# Side-chain requirements of a nanobody against a DUF1878 protein

The target was a protein from Bacillales containing DUF1878, a domain of unknown function. Its binding site was largely helical and combined a hydrophobic patch with charged side chains and adjoining loops.

Target sequence: MKNINEEIEILRFHQRLLLNLIRNPEAKLDYLFVEKNFTKQEAEELLETCDILSKRYEIEKAEGYMNFRPLFNQFERKVNPKITIKECIDACLSQGLYVSFMKEMDRV

Starting nanobody (VHH) sequence: QVQLVESGGGLVQPGGSLRLSCAASGFFITLYNMNWVRQPPGKGLEWVSGIDMGGRRKVYADSVEGRFTIIRDNDKKMVYLQMTSLKTEDTAVYYCAKDQDTPGITRDVENLHEGQGTQVTVSS

Structure prediction before any mutation:
């Protein structure tokens, strides 16, 4: 059970995201964070996962790897259970985040 | 650990240009409104510019409007301040700052968390 200060932090985080969505309706990842009740820490953890795997994808692609099923499986295992991997991919592409990696994950 | 590291300052003549950089680590700037503030010699912090999370809303202090441009690159975790038509009054230590969970871009420096700073000196 969260204390009142933690609930206020979540609400302030979502309020900021909603204001951003007014000016930037393509921010579909921000929309998902609000819709699926993400905390700021959960959002940061998701972004960290995407950042690490996107960098690994670029390394593997440069080394000549052609099969990214193992990378997809790792992504799927690590994505926050509040969202599906498809929701994450679509939202990141709409918001212009990790585009090269997300396009490859969308092909798997 | 949250860190903001500014660079790109230096000595420049009036009318010159500089581009300041801010490297963020330990957090993702995509989740924050980002700002530049400055501290002129012998004075307190003053707000310079802010940019919202999506980068579409950019706001500037009246003293720099039309001369400075704030830019963010969320993938690289960078914020920039492109400064042109520099004046001696622009001499200050410049700080990149993240908000402390304000709903919108705040001009109140007490609601901002500054980085380490970079010196800009505009002198003949």
């Amino acid at each position: 059970m969260k204390n009142i200060n933690e609930e206020i932090e979540i609400l302030r985080f979502h309020q900021r995201l909603l204001l951003n969505l007014i000016r930037n309706p393509e921010a579909k990842l921000d929309y998902l964070f609000v819709e699926k009740n993400f905390t700021k820490q959960e959002a940061e953890e998701l972004l960290e996962t995407c950042d690490i795997l996107s960098k690994r994808y670029e390394i593997e692609k440069a080394e000549g790897y052609m099969n990214f099923r193992p990378l997809f499986n790792q992504f799927e295992r690590k994505v926050n259970p509040k969202i599906t991997i498809k929701e994450c991919i679509d939202a990141c592409l709409s918001q212009g985040l990790y585009v090269s990696f997300m396009k490859e994950m969308d092909r798997v | 650990q949250v860190q903001l590291v500014e660079s790109g300052g230096g000595l420049v003549q009036p009318g010159g240009s500089l581009r300041l950089s801010c490297a963020a680590s330990g957090f993702f700037i995509t989740l924050y409104n980002m700002n530049w503030v400055r501290q002129p010699p012998g004075k307190g912090l003053e707000w310079v510019s802010g940019i919202d999370m999506g980068g579409r809303r950019k706001v500037y202090a009246d003293s720099v409007e039309g001369r400075f441009t704030i830019i963010r690159d969320n993938d690289k975790k960078m914020v920039y301040l492109q400064m042109t038509s520099l004046k001696t009054e622009d001499t200050a230590v410049y700080y990149c700052a993240k908000d402390q969970d304000t709903p919108g871009i705040t001009r109140d420096v007490e609601n901002l968390h500054e980085g380490q700073g970079t010196q800009v000196t505009v002198s003949s």

Residues are numbered sequentially along each chain, not by an antibody scheme. All structures and changes in binding were computed predictions, and none was checked by experiment.

In the starting model, binder Phe28 and Leu31 lay against the surface around target Leu47, binder residues 53 to 57 met the region around target Asn20, and binder Asp99 and Asp101 formed salt bridges with target Arg16. Each candidate was made from, and compared with, the best design so far, termed the template.

## The central helix and the hydrophobic patch

The first candidate carried lysine in place of Met53 and serine in place of Pro103, and its predicted binding was greatly reduced. Met53 had rested against target Arg16, Leu17 and Asn20, and Pro103 against target Gln15. The candidate could not be placed reliably on the target. A lysine near Arg16 may have been repelled, but the two replacements were not separated.

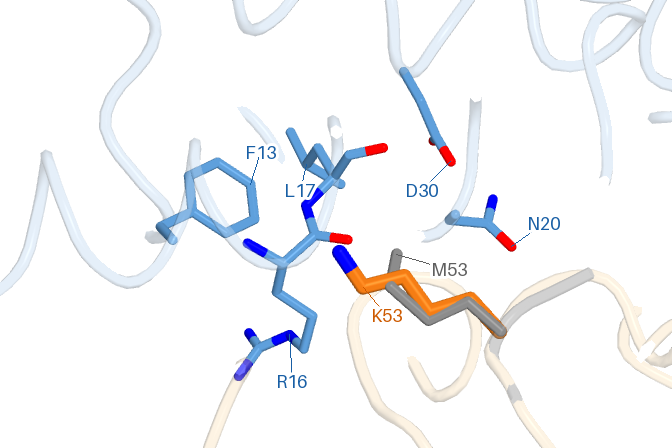
Lysine in place of Met53, overlaid on the earlier pose near target Arg16, Leu17 and Asn20, with the old side chain gray, the new one orange and target residues blue. Throughout, dashed lines are the polar contacts of just the one model drawn; a bond that most other predictions lack is treated as absent in the text.

Valine in place of Thr30, together with tryptophan in place of Leu31, was predicted to boost binding. Valine kept threonine's contact with target Leu97. Tryptophan retained leucine's contacts, including those with target Phe13, Phe33 and Leu47, and added packing against Leu17 and Lys40 and a hydrogen bond to Asp30. Either replacement could have been responsible, and both entered the template.

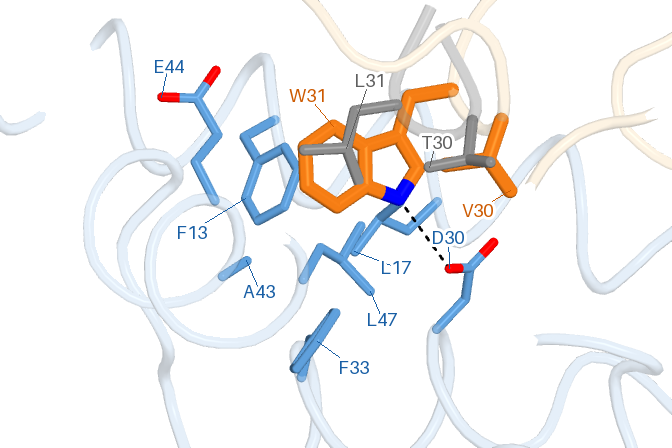
Tryptophan in place of Leu31 and valine in place of Thr30, with target Phe13, Asp30, Phe33 and Leu47.

With arginine in place of Asp52, predicted binding was sharply reduced. The aspartate had hydrogen-bonded to target Asn24, whereas the candidate had no dependable pose. A long cation was probably ill suited to the neighbourhood of target Arg23.

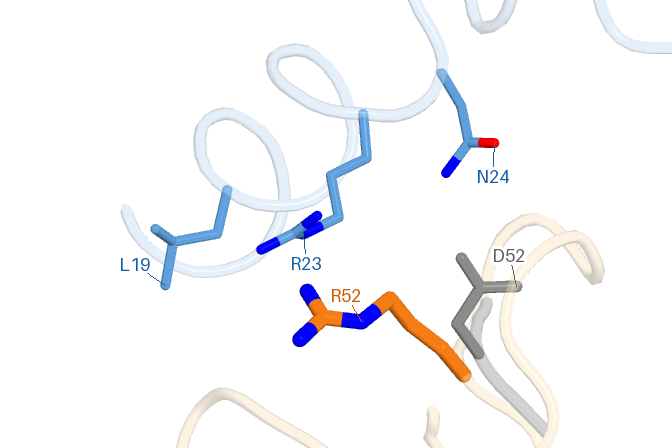
Arginine in place of Asp52, near target Leu19, Arg23 and Asn24.

Serine in place of Met53 left predicted binding essentially unchanged. Packing against target Arg16 and Asn20 gave way to a hydrogen bond with Asn20, while binder Gly54 lost its own bond to that residue and binder Gln100 gained one to Arg16. These exchanges apparently balanced, and the template kept methionine.

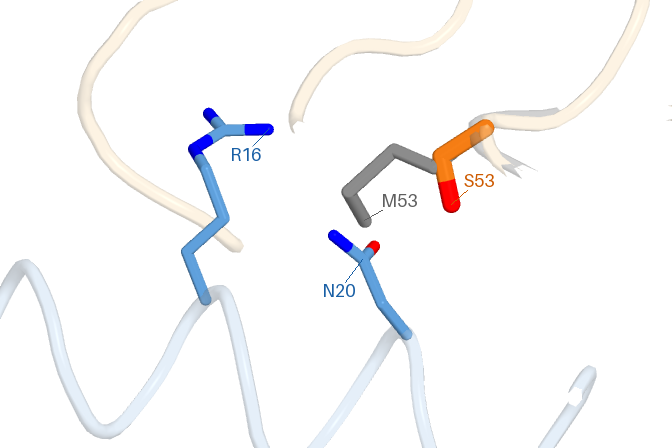
Serine in place of Met53, beside target Arg16 and Asn20.

Arginine in place of Gly54 was predicted to diminish binding severely. The glycine backbone had hydrogen-bonded to target Asn20, and no trustworthy complex emerged after the replacement. So close an approach may have left little room for a side chain.

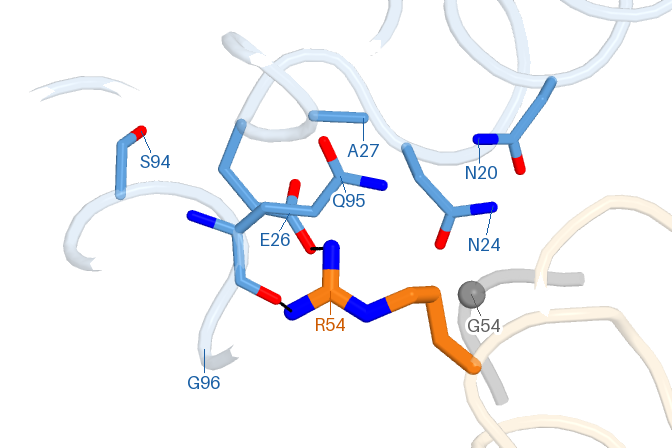
Arginine in place of Gly54, among target Asn20, Asn24, Glu26 and Gln95.

Predicted binding was improved by leucine in place of Trp31, a reversion that became the template. Leucine kept the packing against target Phe13 and Leu47 and the backbone hydrogen bond to Arg16, but gave up tryptophan's other contacts. Meanwhile, binder Phe28 reached target Asp51, binder Val30 met target Leu47, and the backbone of binder Arg56 bonded to target Asn24. The smaller residue may have let its neighbours settle better. Because this template differed from the start only by Val30, the net gain could be assigned to valine.

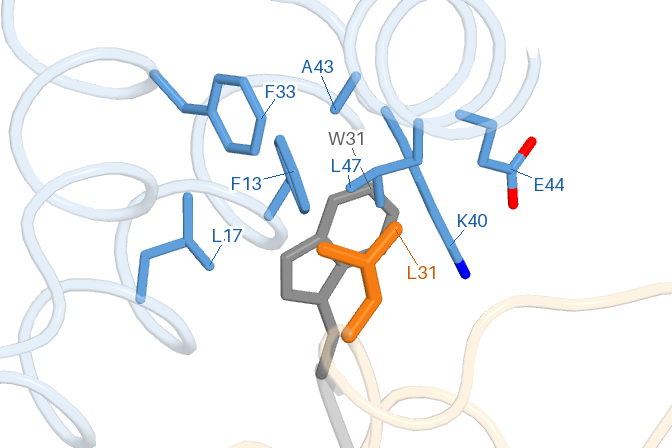
Leucine in place of Trp31, with target Phe13, Leu17, Phe33 and Leu47.

## The Asn24 loop and the surface around Leu47

A candidate with arginine in place of Gly55 and glycine in place of Arg56 had greatly reduced predicted binding. Gly55 had only grazed target Asn24, but Arg56 had packed against it, bonded to it and formed a salt bridge with target Glu26. The candidate's pose was uncertain, suggesting that arginine could not do the same work from the adjacent position.

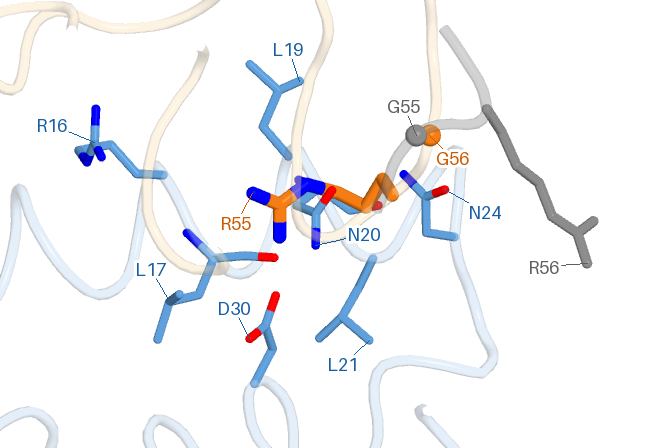
Arginine in place of Gly55 and glycine in place of Arg56, overlaid on the earlier pose near target Asn20 and Asn24.

Lysine in place of Arg56 was predicted to diminish binding markedly. It still lay against target Asn24, but the backbone hydrogen bond and the salt bridge with target Glu26 were gone. Positive charge alone seemed insufficient without arginine's reach and broad guanidinium group.

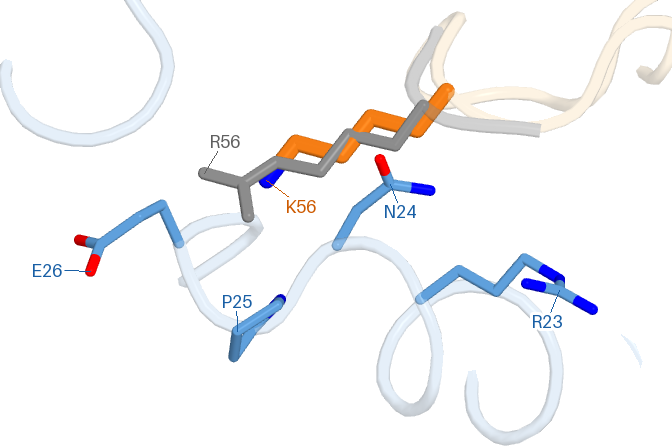
Lysine in place of Arg56, beside target Asn24 and Glu26.

When arginine stood in place of Phe28, predicted binding was heavily reduced. The ring had covered target Leu47, Glu48 and Asp51, and the candidate yielded no reliable arrangement. Despite its acidic residues, this surface appeared to favor nonpolar packing over an opposite charge.

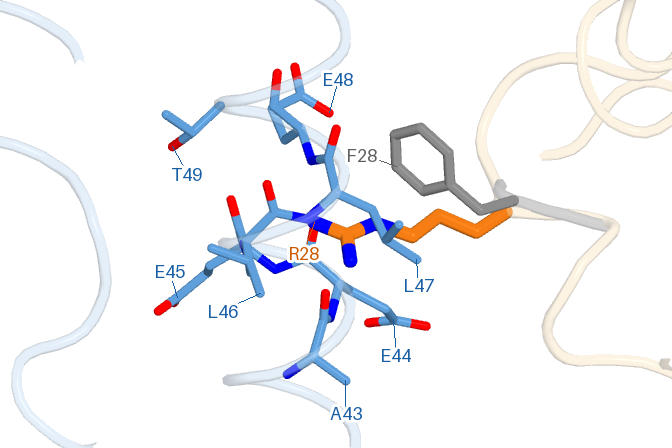
Arginine in place of Phe28, overlaid on the earlier pose near target Glu44, Leu47 and Glu48.

Isoleucine in place of Val30, combined with glutamate in place of Arg57, was predicted to diminish binding greatly. Isoleucine touched target Leu97 as well as Leu47, and glutamate turned a like-charge approach to target Arg23 into a salt bridge. These seemingly favorable contacts did not explain the loss, and neither replacement was tested alone.

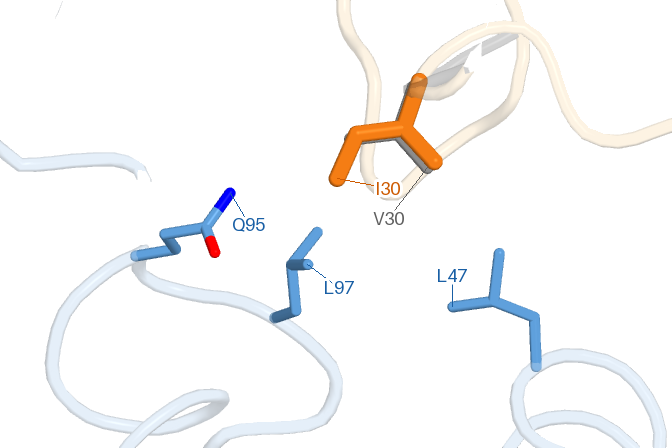
Isoleucine in place of Val30, with target Leu47, Gln95 and Leu97.

## The polar surface around Asn20 and Arg23

With aspartate in place of Gly54, predicted binding was strongly reduced. Glycine's backbone bond to target Asn20 was exchanged for side-chain hydrogen bonds to Asn20, Asn24 and Gln95, but the carboxylate lay close to target Asp30. Binder Tyr32 and Asp52 also lost their hydrogen bonds to target Lys40 and Asn24, respectively. Repulsion and displacement may have outweighed the new bonds.

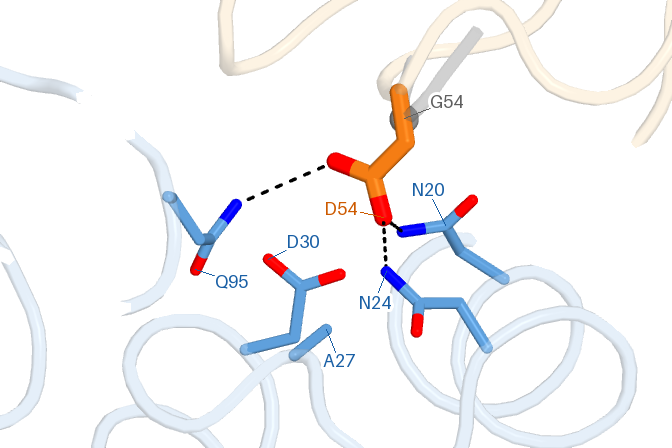
Aspartate in place of Gly54, among target Asn20, Asn24, Asp30 and Gln95.

Glutamine in place of Gly54 was predicted to diminish binding by a wide margin. It packed against target Asn24 and Ala27, but the bond to Asn20 disappeared, as did that between binder Tyr32 and target Lys40. Since positive, negative and neutral side chains had all fared badly, glycine's small size or backbone freedom was the likelier requirement.

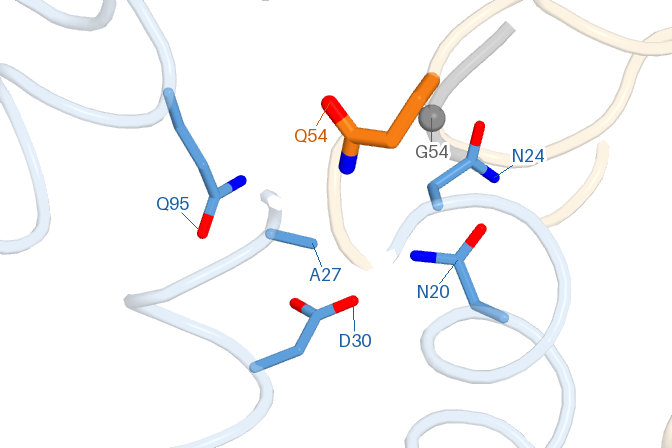
Glutamine in place of Gly54, near target Asn20, Asn24 and Ala27.

Predicted binding was reduced by lysine in place of Arg57. Both side chains lay against target Arg23 despite sharing its charge, so the contacts offered no clear reason for the difference.

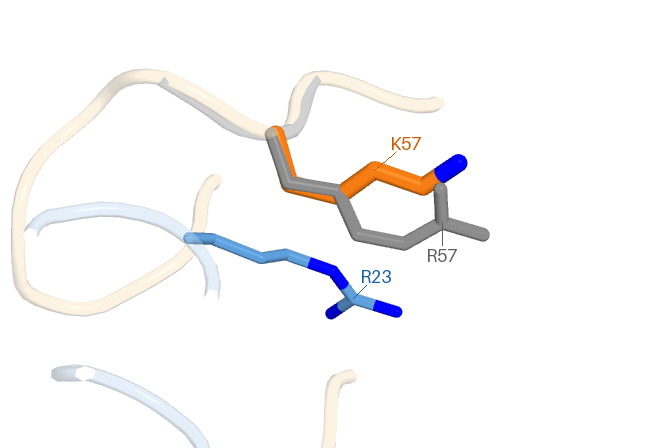
Lysine in place of Arg57, beside target Arg23.

Arginine in place of Gly55, this time alone, left predicted binding greatly reduced. The new side chain merely brushed target Asn24 and Gln95, while binder Arg56 lost its backbone bond to Asn24 and its salt bridge with target Glu26. The harm probably came from disturbing this neighbour.

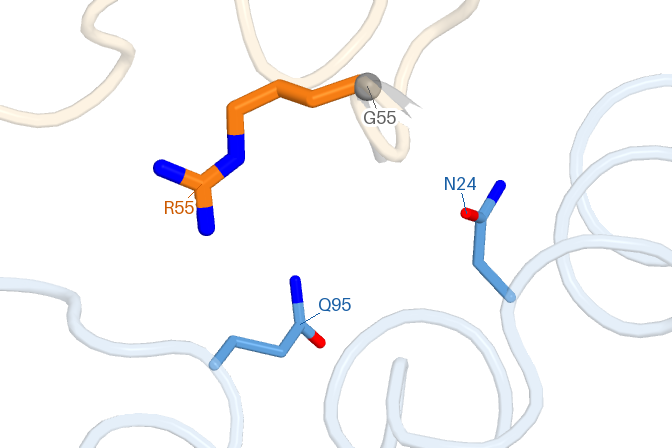
Arginine in place of Gly55, with target Asn24 and Gln95.

## The flanks near Leu97 and Arg12

Tryptophan in place of Val30 was predicted to diminish binding sharply. Its ring kept the contact with target Leu47 and extended to Leu97 and Tyr98, but binder Arg56 lost its backbone bond to target Asn24. The added bulk may have shifted the nanobody at the expense of another loop.

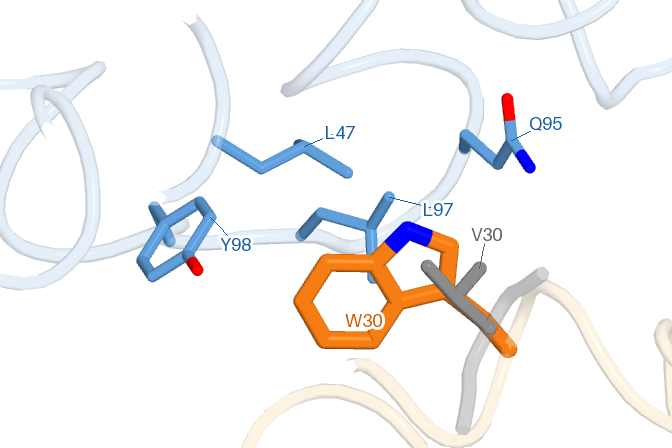
Tryptophan in place of Val30, with target Leu47, Leu97 and Tyr98.

With isoleucine in place of Pro103, predicted binding was improved. Proline had made only glancing contact with target Gln15, Arg16 and Leu19, whereas isoleucine packed against Arg12 and Gln15. Its branched side chain plausibly fitted the aliphatic stems of these polar residues, and it was carried into the template.

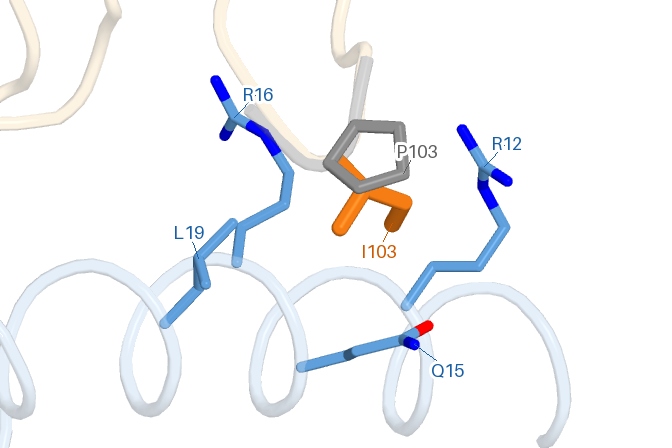
Isoleucine in place of Pro103, near target Arg12, Gln15, Arg16 and Leu19.

## The interface as a whole

The best design carried valine in place of Thr30 and isoleucine in place of Pro103. Its predicted binding was greatly improved over the start, and its interface was modelled with confidence.

Final sequence: QVQLVESGGGLVQPGGSLRLSCAASGFFIVLYNMNWVRQPPGKGLEWVSGIDMGGRRKVYADSVEGRFTIIRDNDKKMVYLQMTSLKTEDTAVYYCAKDQDTIGITRDVENLHEGQGTQVTVSS

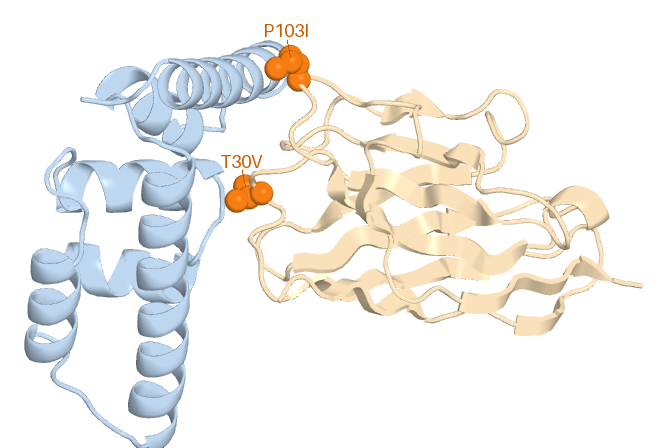
The final complex, with the target pale blue, the binder pale orange and the changed side chains, Val30 and Ile103, as orange spheres.

The predictions favored nonpolar side chains of suitable size: binder Phe28, Val30 and Leu31 around target Leu47 and Phe13, and binder Ile103 against target Arg12 and Gln15. Near target Asn20 and Asn24, they favored a binder loop with aspartate at 52, glycine at 54 and 55, and arginine at 56 and 57, while position 53 accepted methionine or serine. Binder Tyr32, Lys77, Asp99 and Asp101 supplied polar contacts with target Lys40, Asp51 and Arg16, although they were never varied.

The predictions disfavored arginine at binder positions 28 and 52, tryptophan at 30 and 31, side chains on the two glycines, and lysine as a substitute for either arginine. Additional contacts were a poor guide on their own, particularly when they disturbed the hold of binder Arg56 on target Asn24 and Glu26.